User: The target is a DUF4440 domain-containing protein: MLDNTLFHAAHSIHHVHVLIQEVFTRPAAETQATLEALMAVFADDFSMVGTAGNVFDRQQVEQLFHRAAGARPGLEIVVGDVRVVWQAGENVAVRYKETHRLPGGEQARWSLAILECSDRGVMWRCLHETATAQ

The starting binder is a nanobody, numbered sequentially along its chain: QVQLVESGGGLVQAGGSLRLSCAASGSISSFNGVGWYRQAPGKQRELVAVIAKNGRTKYADSVEGRSTISSDNAKNTVYLQLSSLKPEDTAVYYCNALRISEDGGRRVDMYWGQGTQVTVSS

Computed backbone of the complex, before any changes:
């Protein structure tokens, strides 16, 4: 049987980062629909740890994206080195490298996402980001 | 280096049919699966159909019974046949391929084409 979980997870990781890139790069007045689509992927109890070690709940993440709207024109976000590090049924943990490119340089992080992949869609439950040493 | 190139899109009347093609630059049998996604204006990209390396297929509910995905390994091409088209099928259709390898765990490599527009008029 084809394992749709891996297709759904990989698509969600890619698509979410396209949406995040749009939030950072589009004029803030034009980002509302993108923000709604982005926030729809996060579970009600979603949490994340950012590269500075701060913990954010879903509401705080939404506030972060509102503040980020239009803040980094020209940003390119590249997702690579995607690995499934754990899977149990429709639940997967995926580690990937997330590189942020601007004309002045790059910053990268390793991201670990916990995803619930149902027929209704992919729900992001947890995200943990660790900055790379460069 | 993997390249996926979609073709076969266009304008079609409701009730009509189209066959979309996804040509791969390398051996299509090297992928664990090849799928078709679509994105309508203002909506998220959604799965339409997938075909696995072993030939098994799966379809989104919205196109079940009106679509067929198939592969021709000799031509390195995956096809999506759409019939009984509706205006709500209007979207950019993207080919996607997934390769899983045993490089330090289950490494997942994902490739996308540039997309082909399908427009269904009423």
């Amino acid at each position: 049987m084809l394992d749709n979980t891996l297709f759904h997870a990989a698509h969600s990781i890619h698509h979410v980062h396209v949406l995040i890139q749009e939030v950072f790069t589009r004029p803030a007045a034009e980002t509302q629909a993108t923000l709604e689509a982005l926030m729809a992927v996060f579970a009600d109890d979603f949490s994340m740890v950012g590269t500075a070690g701060n913990v954010f709940d879903r509401q705080q993440v939404e506030q972060l994206f509102h503040r980020a709207a239009g803040a980094r024109p020209g940003l390119e976000i590249v997702v690579g080195d995607v690995r499934v590090v754990w899977q149990a049924g429709e639940n997967v943990a995926v580690r990937y490298k997330e590189t942020h490119r601007l004309p002045g340089g790059e910053q990268a992080r390793w991201s670990l996402a916990i995803l619930e992949c149902s027929d209704r869609g992919v729900m992001w439950r947890c995200l943990h980001e660790t900055a790379t040493a460069q | 280096q993997v390249q996926l190139v979609e073709s076969g899109g266009g304008l079609v009347q409701a009730g009509g049919s189209l066959r979309l093609s996804c040509a791969a630059s390398g051996s299509i049998s090297s992928f664990n699966g090849v799928g078709w996604y679509r994105q309508a204006p203002g909506k998220q990209r959604e799965l339409v159909a997938v075909i696995a390396k072993n030939g098994r297929t799966k379809y989104a509910d919205s196109v079940e019974g009106r679509s067929t995905i198939s592969s021709d390994n000799a031509k390195n091409t995956v096809y999506l046949q759409l019939s009984s088209l509706k205006p709500e099928d209007t979207a950019v259709y993207y080919c996607n391929a997934l390769r899983i390898s045993e490089d330090g765990g289950r490494r997942v490599d994902m490739y996308w084409g540039q997309g082909t527009q399908v427009t269904v008029s009423s």

Advisor: All structures and binding changes here are computed predictions, not measurements.

User: Round one makes Asp103Ser and Arg107Ser in the binder's CDR3. Asp103 has a backbone hydrogen bond to target Arg83, and Arg107 lies against that same arginine despite their like charges. What happens to predicted binding?

Advisor: It erodes, so the starting sequence remains the working design. The variant cannot be placed reliably on the target, and the loss cannot be assigned to either serine.

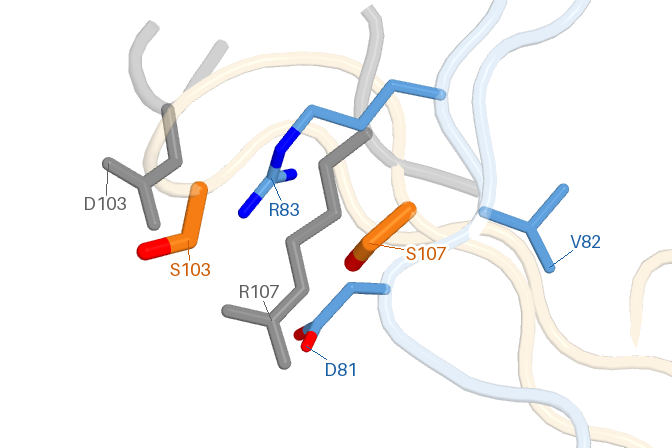
Asp103Ser and Arg107Ser near target Asp81, Val82 and Arg83, with old side chains gray, new ones orange and target residues blue. Here and below, any dashes link polar atoms that lie close in one sampled model; the discussion ignores those that don't recur across predictions.

User: Next come Gly105Arg and Arg106Asp in CDR3. Gly105 grazes target Arg83, while Arg106 pairs backbones with target Val84 and hydrogen-bonds to Gln87. Is the variant predicted to bind more strongly?

Advisor: No, far more weakly, and no dependable pose emerges. A new positive charge near target Arg83 or the charge reversal at binder position 106 could be responsible.

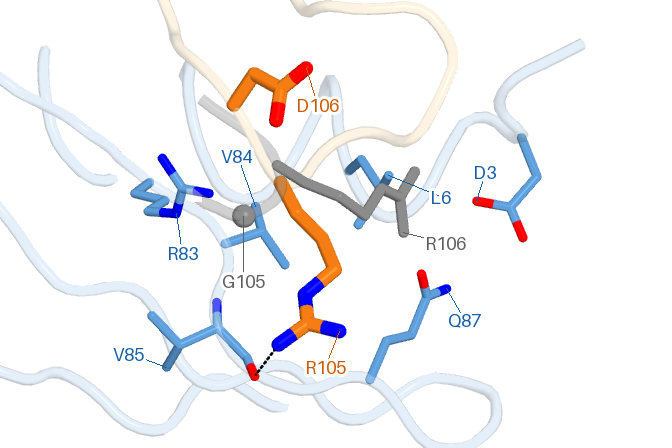
Gly105Arg and Arg106Asp near target Arg83, Val84, Val85 and Gln87.

User: Round three combines Gly33Ala in CDR1 with Ala52Leu in CDR2. Gly33 skims target Phe7, and Ala52 rests on target Leu2. Is this an improvement or a regression?

Advisor: A predicted improvement, and both changes enter the working design. Ala33 now sits against target Phe7, while Leu52 only brushes target Leu2 and Asn4. The added methyl may fill a gap beside the aromatic ring, though neither change is tested alone.

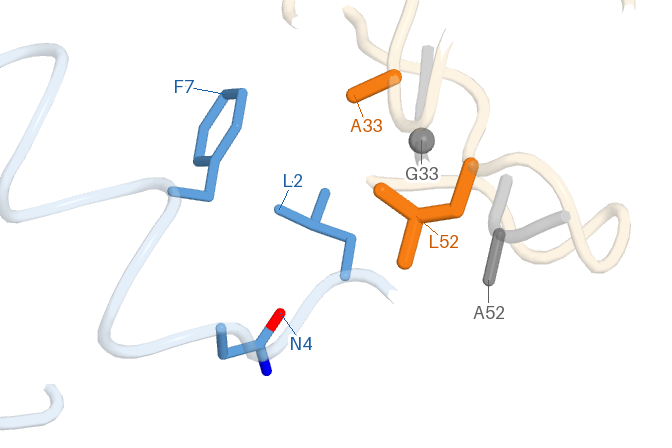
Gly33Ala and Ala52Leu with target Leu2, Asn4 and Phe7.

User: Binder Arg107 still lies against the positively charged target Arg83. How does Arg107Gln affect binding?

Advisor: It weakens predicted binding, so arginine stays. Glutamine keeps the contact with Arg83, adds a hydrogen bond and removes the like charge. That sounds favorable, so these contacts do not explain the loss.

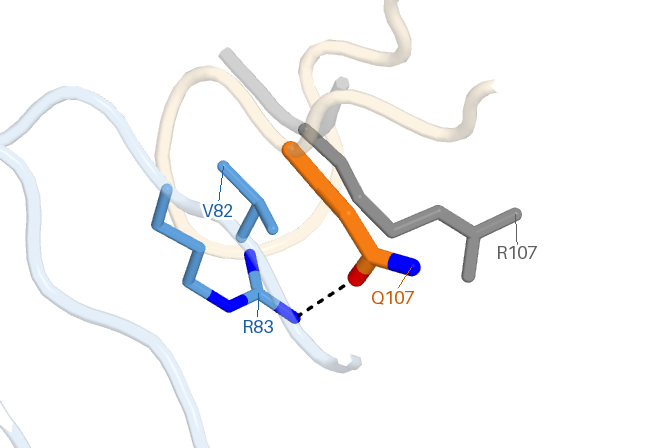
Arg107Gln beside target Val82 and Arg83.

User: In CDR3, Val108 touches target Val82, and their backbones share a hydrogen bond. Is Val108Leu expected to bind more strongly?

Advisor: Yes, far more strongly, and it joins the working design. Leu108 keeps the backbone bond and contacts target Leu6, Ala10, Val82 and Val84. Its extra reach probably fills a hydrophobic patch between helix and strand. Elsewhere, binder Tyr37 and Asn96 trade hydrogen bonds to target His11 for contact with Phe7, and binder Leu52 settles against target Asn4.

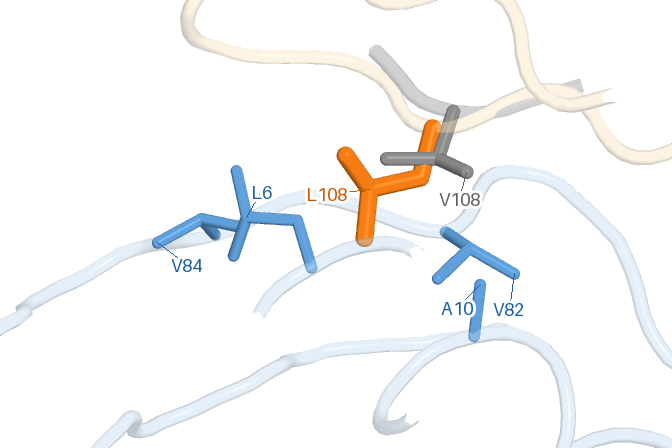
Val108Leu among target Leu6, Ala10, Val82 and Val84.

User: Round six makes Gly105Leu and Arg106Leu. Gly105 hardly meets target Arg83; Arg106 touches target Val84, pairs with its backbone and hydrogen-bonds to Gln87. Does binding improve or regress?

Advisor: It is predicted to improve, and both leucines are kept. Leu105 lies against target Arg83 and Val85, while Leu106 holds on to target Val84 in both ways but gives up Gln87. Binder Ile100 gains contact with target Asp3, and binder Asp103 and Gly104 lose their backbone bonds to Arg83. Added nonpolar contact along the strand plausibly outweighs the lost bonds, with credit going to the pair.

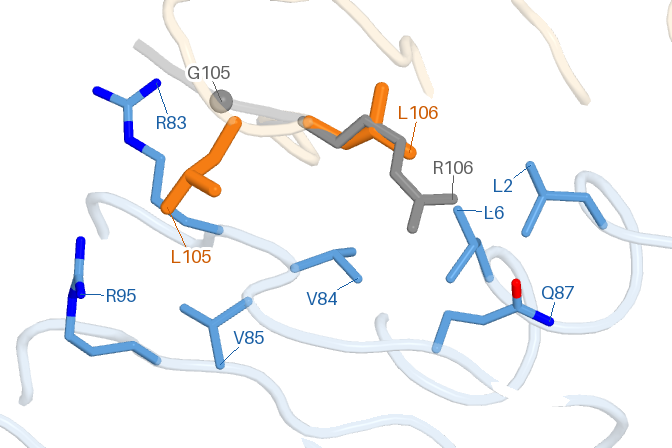
Gly105Leu and Arg106Leu along target Arg83, Val84, Val85 and Gln87.

User: Asn54 in CDR2 just reaches target Met1, and Leu108 occupies the patch between the target's helix and strand. What do Asn54Tyr and Leu108Phe together do to binding?

Advisor: They sharply reduce predicted binding and are dropped. There is no trustworthy pose to inspect. Phenylalanine may be too bulky for the patch, but the tyrosine could also contribute.

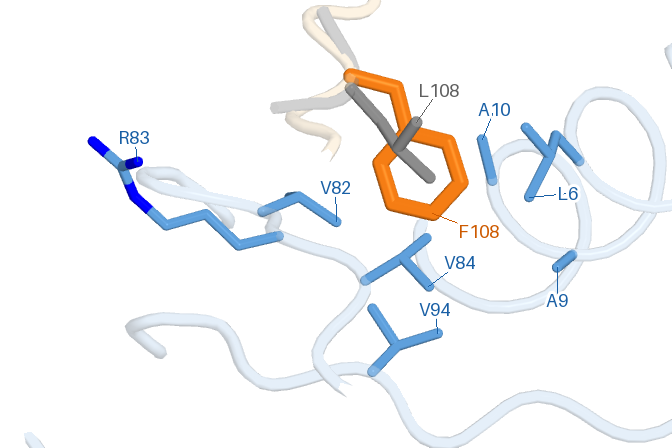
Leu108Phe with target Leu6, Ala10, Val82 and Val84.

User: Arg56 in CDR2 leans on target Met1. Is Arg56Leu predicted to bind more tightly?

Advisor: No, it appears comparable, and the working design keeps arginine. Leucine only grazes Met1, suggesting that this contact at the target's terminus matters little.

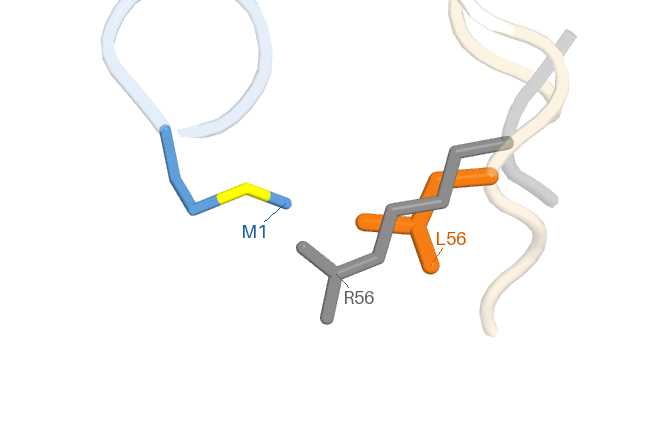
Arg56Leu beside target Met1.

User: Gly35 in CDR1 makes faint contact with target Phe7. Is Gly35Tyr an improvement or a regression?

Advisor: A large predicted regression. Despite its size, tyrosine still only skims Phe7. Binder Asn32 shifts from target Asp3 to Phe7, binder Tyr37 leaves Phe7 and hydrogen-bonds to target His11, and binder Gln44 loses target Ala37. The ring seems to disturb the surrounding fit while adding little itself.

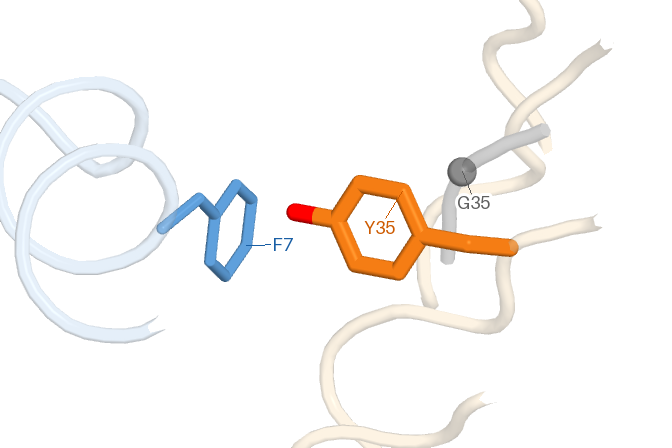
Gly35Tyr near target Phe7.

User: Round ten pairs Leu108Ile with Met110His in CDR3. Leu108 spans target Leu6, Ala10, Val82 and Val84, and Met110 lies along target Phe7, Ala10, His11 and His14. How does binding respond?

Advisor: Predicted binding falls steeply, so neither is kept. With no reliable pose, the cause is uncertain: isoleucine branches nearer the backbone than leucine, and histidine is more polar and less flexible than methionine. Either could spoil the fit.

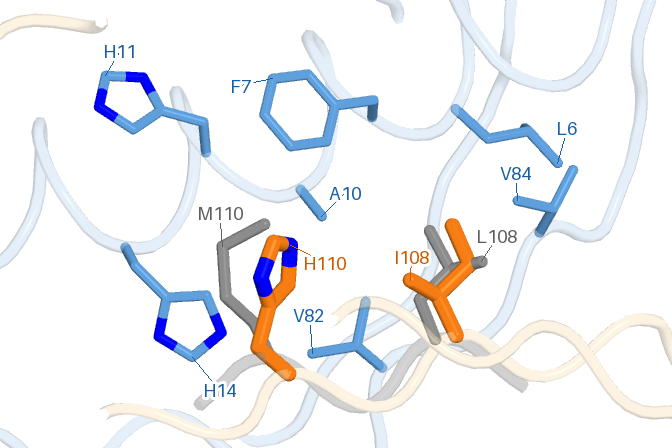
Leu108Ile and Met110His with target Phe7, Ala10, His11, His14 and Val82.

User: Now take Gly35Leu with Arg107Tyr. Gly35 brushes target Phe7, and Arg107 rests against target Arg83. Is stronger binding expected?

Advisor: No, much weaker binding, without a convincing placement on the target. Crowding at position 35 or the loss of the binder's arginine might explain it, but this round cannot separate them.

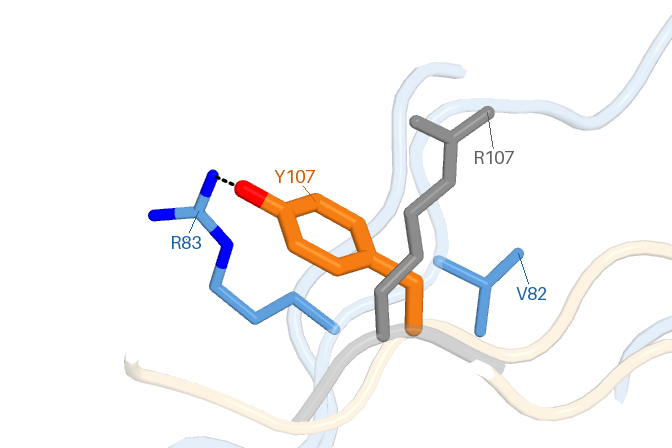
Arg107Tyr beside target Val82 and Arg83.

User: Round twelve makes Gly35Ala and Ile100Met. Gly35 is at the edge of target Phe7, and Ile100 in CDR3 contacts target Asp3 and Leu6. Is that a step forward or back?

Advisor: A step back in predicted binding. Ala35 does meet Phe7, but Met100 moves to target Met1 and Leu2. Binder Asp103 regains its backbone bond to target Arg83, while binder Asn32 and Leu52 lose target Asp3, and Leu52 also loses Asn4. Either change may loosen the fit at the start of the helix.

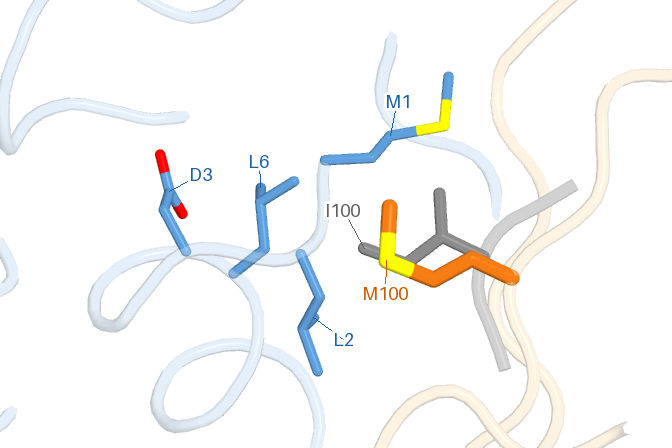
Ile100Met with target Met1, Leu2, Asp3 and Leu6.

User: Binder Leu106 touches target Val84 and pairs with its backbone, while Met110 covers target Phe7, Ala10, His11 and His14. How do Leu106Ile and Met110Ile alter binding?

Advisor: They greatly erode modelled binding. Ile106 keeps the Val84 interactions and adds target Leu6, but Ile110 loses Phe7 and His11. Binder Asn32 and Leu52 lose target Asp3 and binder Gln44 loses target Ala37, though binder Tyr37 gains a hydrogen bond to His11. Shorter reach at 110 is a plausible cause, but it is not isolated.

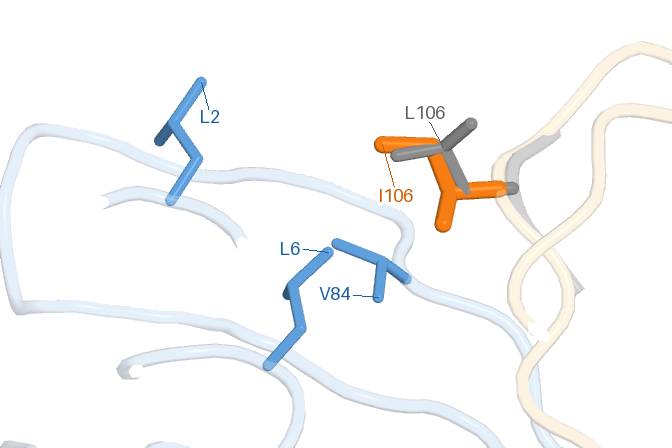
Leu106Ile with target Leu2, Leu6 and Val84.

User: Next are Asp103Ser and Leu108Tyr. Asp103 now forms a salt bridge with target Arg83, and Leu108 fills the hydrophobic patch around target Val82. Is this variant predicted to bind better?

Advisor: No, far worse, and its pose is too uncertain to read contacts from. Serine cannot form the salt bridge, and tyrosine brings a large ring and a hydroxyl to a nonpolar site. Either could be costly.

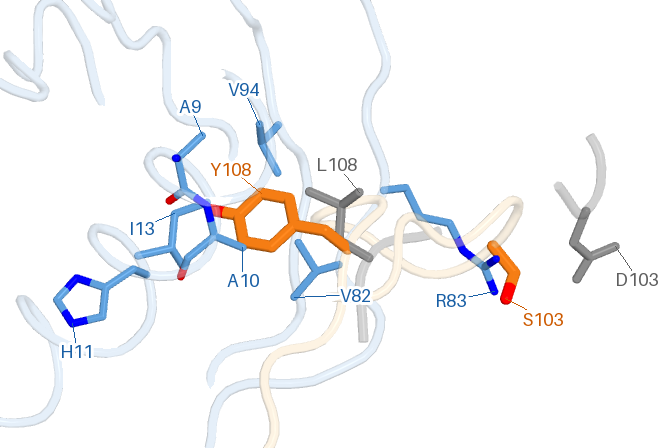
Asp103Ser and Leu108Tyr laid onto the earlier design's pose, near target Ala10, Val82 and Arg83.

User: Ser101 in CDR3 has no consistent contact with the target. Is Ser101Thr an improvement or a regression?

Advisor: Neither; it is predicted to perform on par, and serine stays. Threonine finds no steady partner either, so its extra methyl probably has nothing to act on.

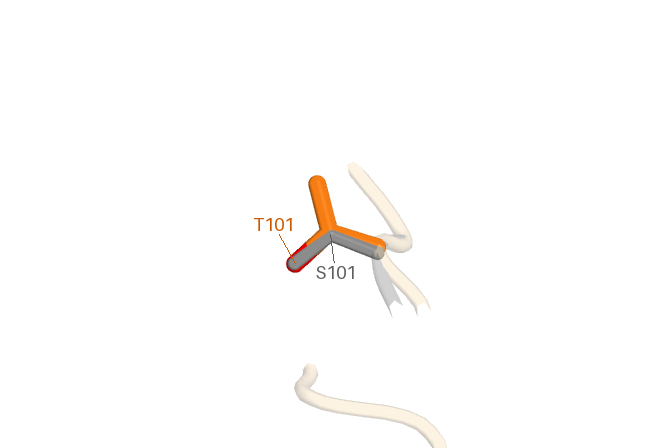
Ser101Thr, with no target residue close enough to draw.

User: Binder Arg107 sits against target Arg83. What does Arg107Tyr alone do to binding?

Advisor: It severely weakens predicted binding and leaves no reliable pose. This change could therefore account for round eleven without Gly35Leu. Arginines can stack despite their charges, which might explain why glutamine and tyrosine both fall short, but that is conjecture.

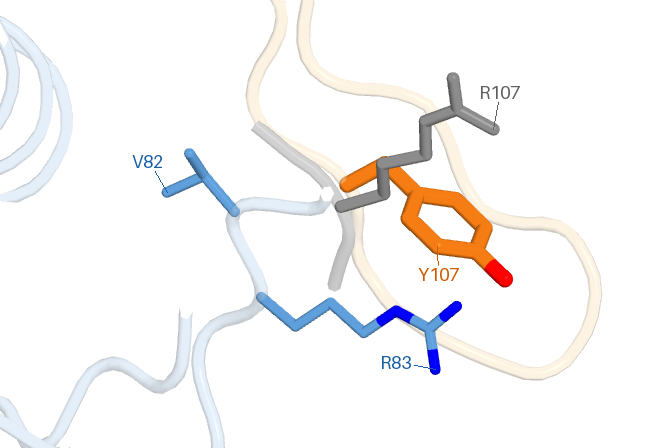
Arg107Tyr near target Val82 and Arg83.

User: Binder Gly35 lightly touches target Phe7. Is Gly35Lys expected to strengthen binding?

Advisor: No, it is expected to weaken it greatly. Lysine contacts Phe7, but binder Val50 loses that ring, and binder Asn32 and Gln44 lose target Asp3 and Ala37, respectively. Binder Asp103 recovers its backbone bond to target Arg83. As with tyrosine, a large side chain here probably displaces its neighbors.

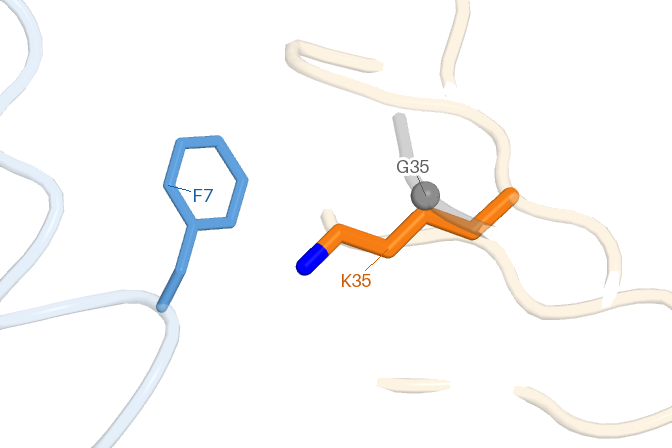
Gly35Lys beside target Phe7.

User: Which design comes out best overall?

Advisor: The working design from round six, carrying Gly33Ala, Ala52Leu, Gly105Leu, Arg106Leu and Val108Leu. Its interface is confidently modelled, and it is predicted to bind far better than the start.

Its sequence is: QVQLVESGGGLVQAGGSLRLSCAASGSISSFNAVGWYRQAPGKQRELVAVILKNGRTKYADSVEGRSTISSDNAKNTVYLQLSSLKPEDTAVYYCNALRISEDGLLRLDMYWGQGTQVTVSS

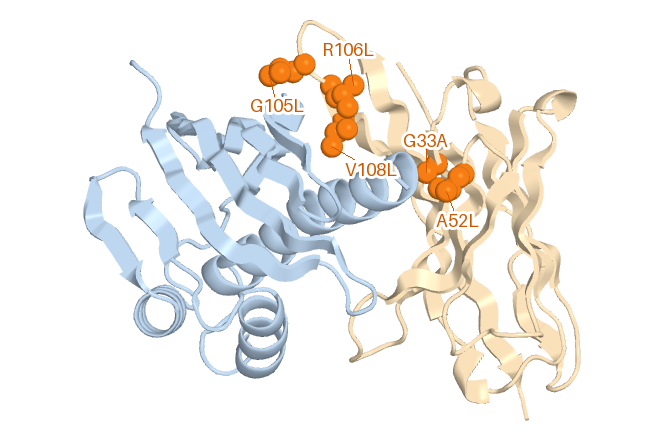
The whole final complex, with the target pale blue, the binder pale orange and the changed side chains as orange spheres.

User: What does this target want from a binder?

Advisor: The predictions favor a CDR3 that pairs backbones with target Val82 and Val84 and covers the adjoining surface with aliphatic side chains. Leucine at binder position 108, bridging helix and strand, has the clearest support, and leucines at 105 and 106 help as a pair. Beside target Arg83, they favor keeping Arg107 despite its charge, and possibly the Asp103 salt bridge.

On the helix, target Phe7 is surrounded by binder Ala33, Tyr37, Val50, Asn96, Leu98 and Met110, a largely nonpolar set. Ala33 helps together with Leu52, and the long, flexible Met110 also reaches target Ala10, His11 and His14.

The predictions argue against replacing binder Gly35, especially with tyrosine or lysine. Aromatic residues or isoleucine at 108, histidine or isoleucine at 110, and methionine at 100 also look unfavorable, although each appears only alongside another change.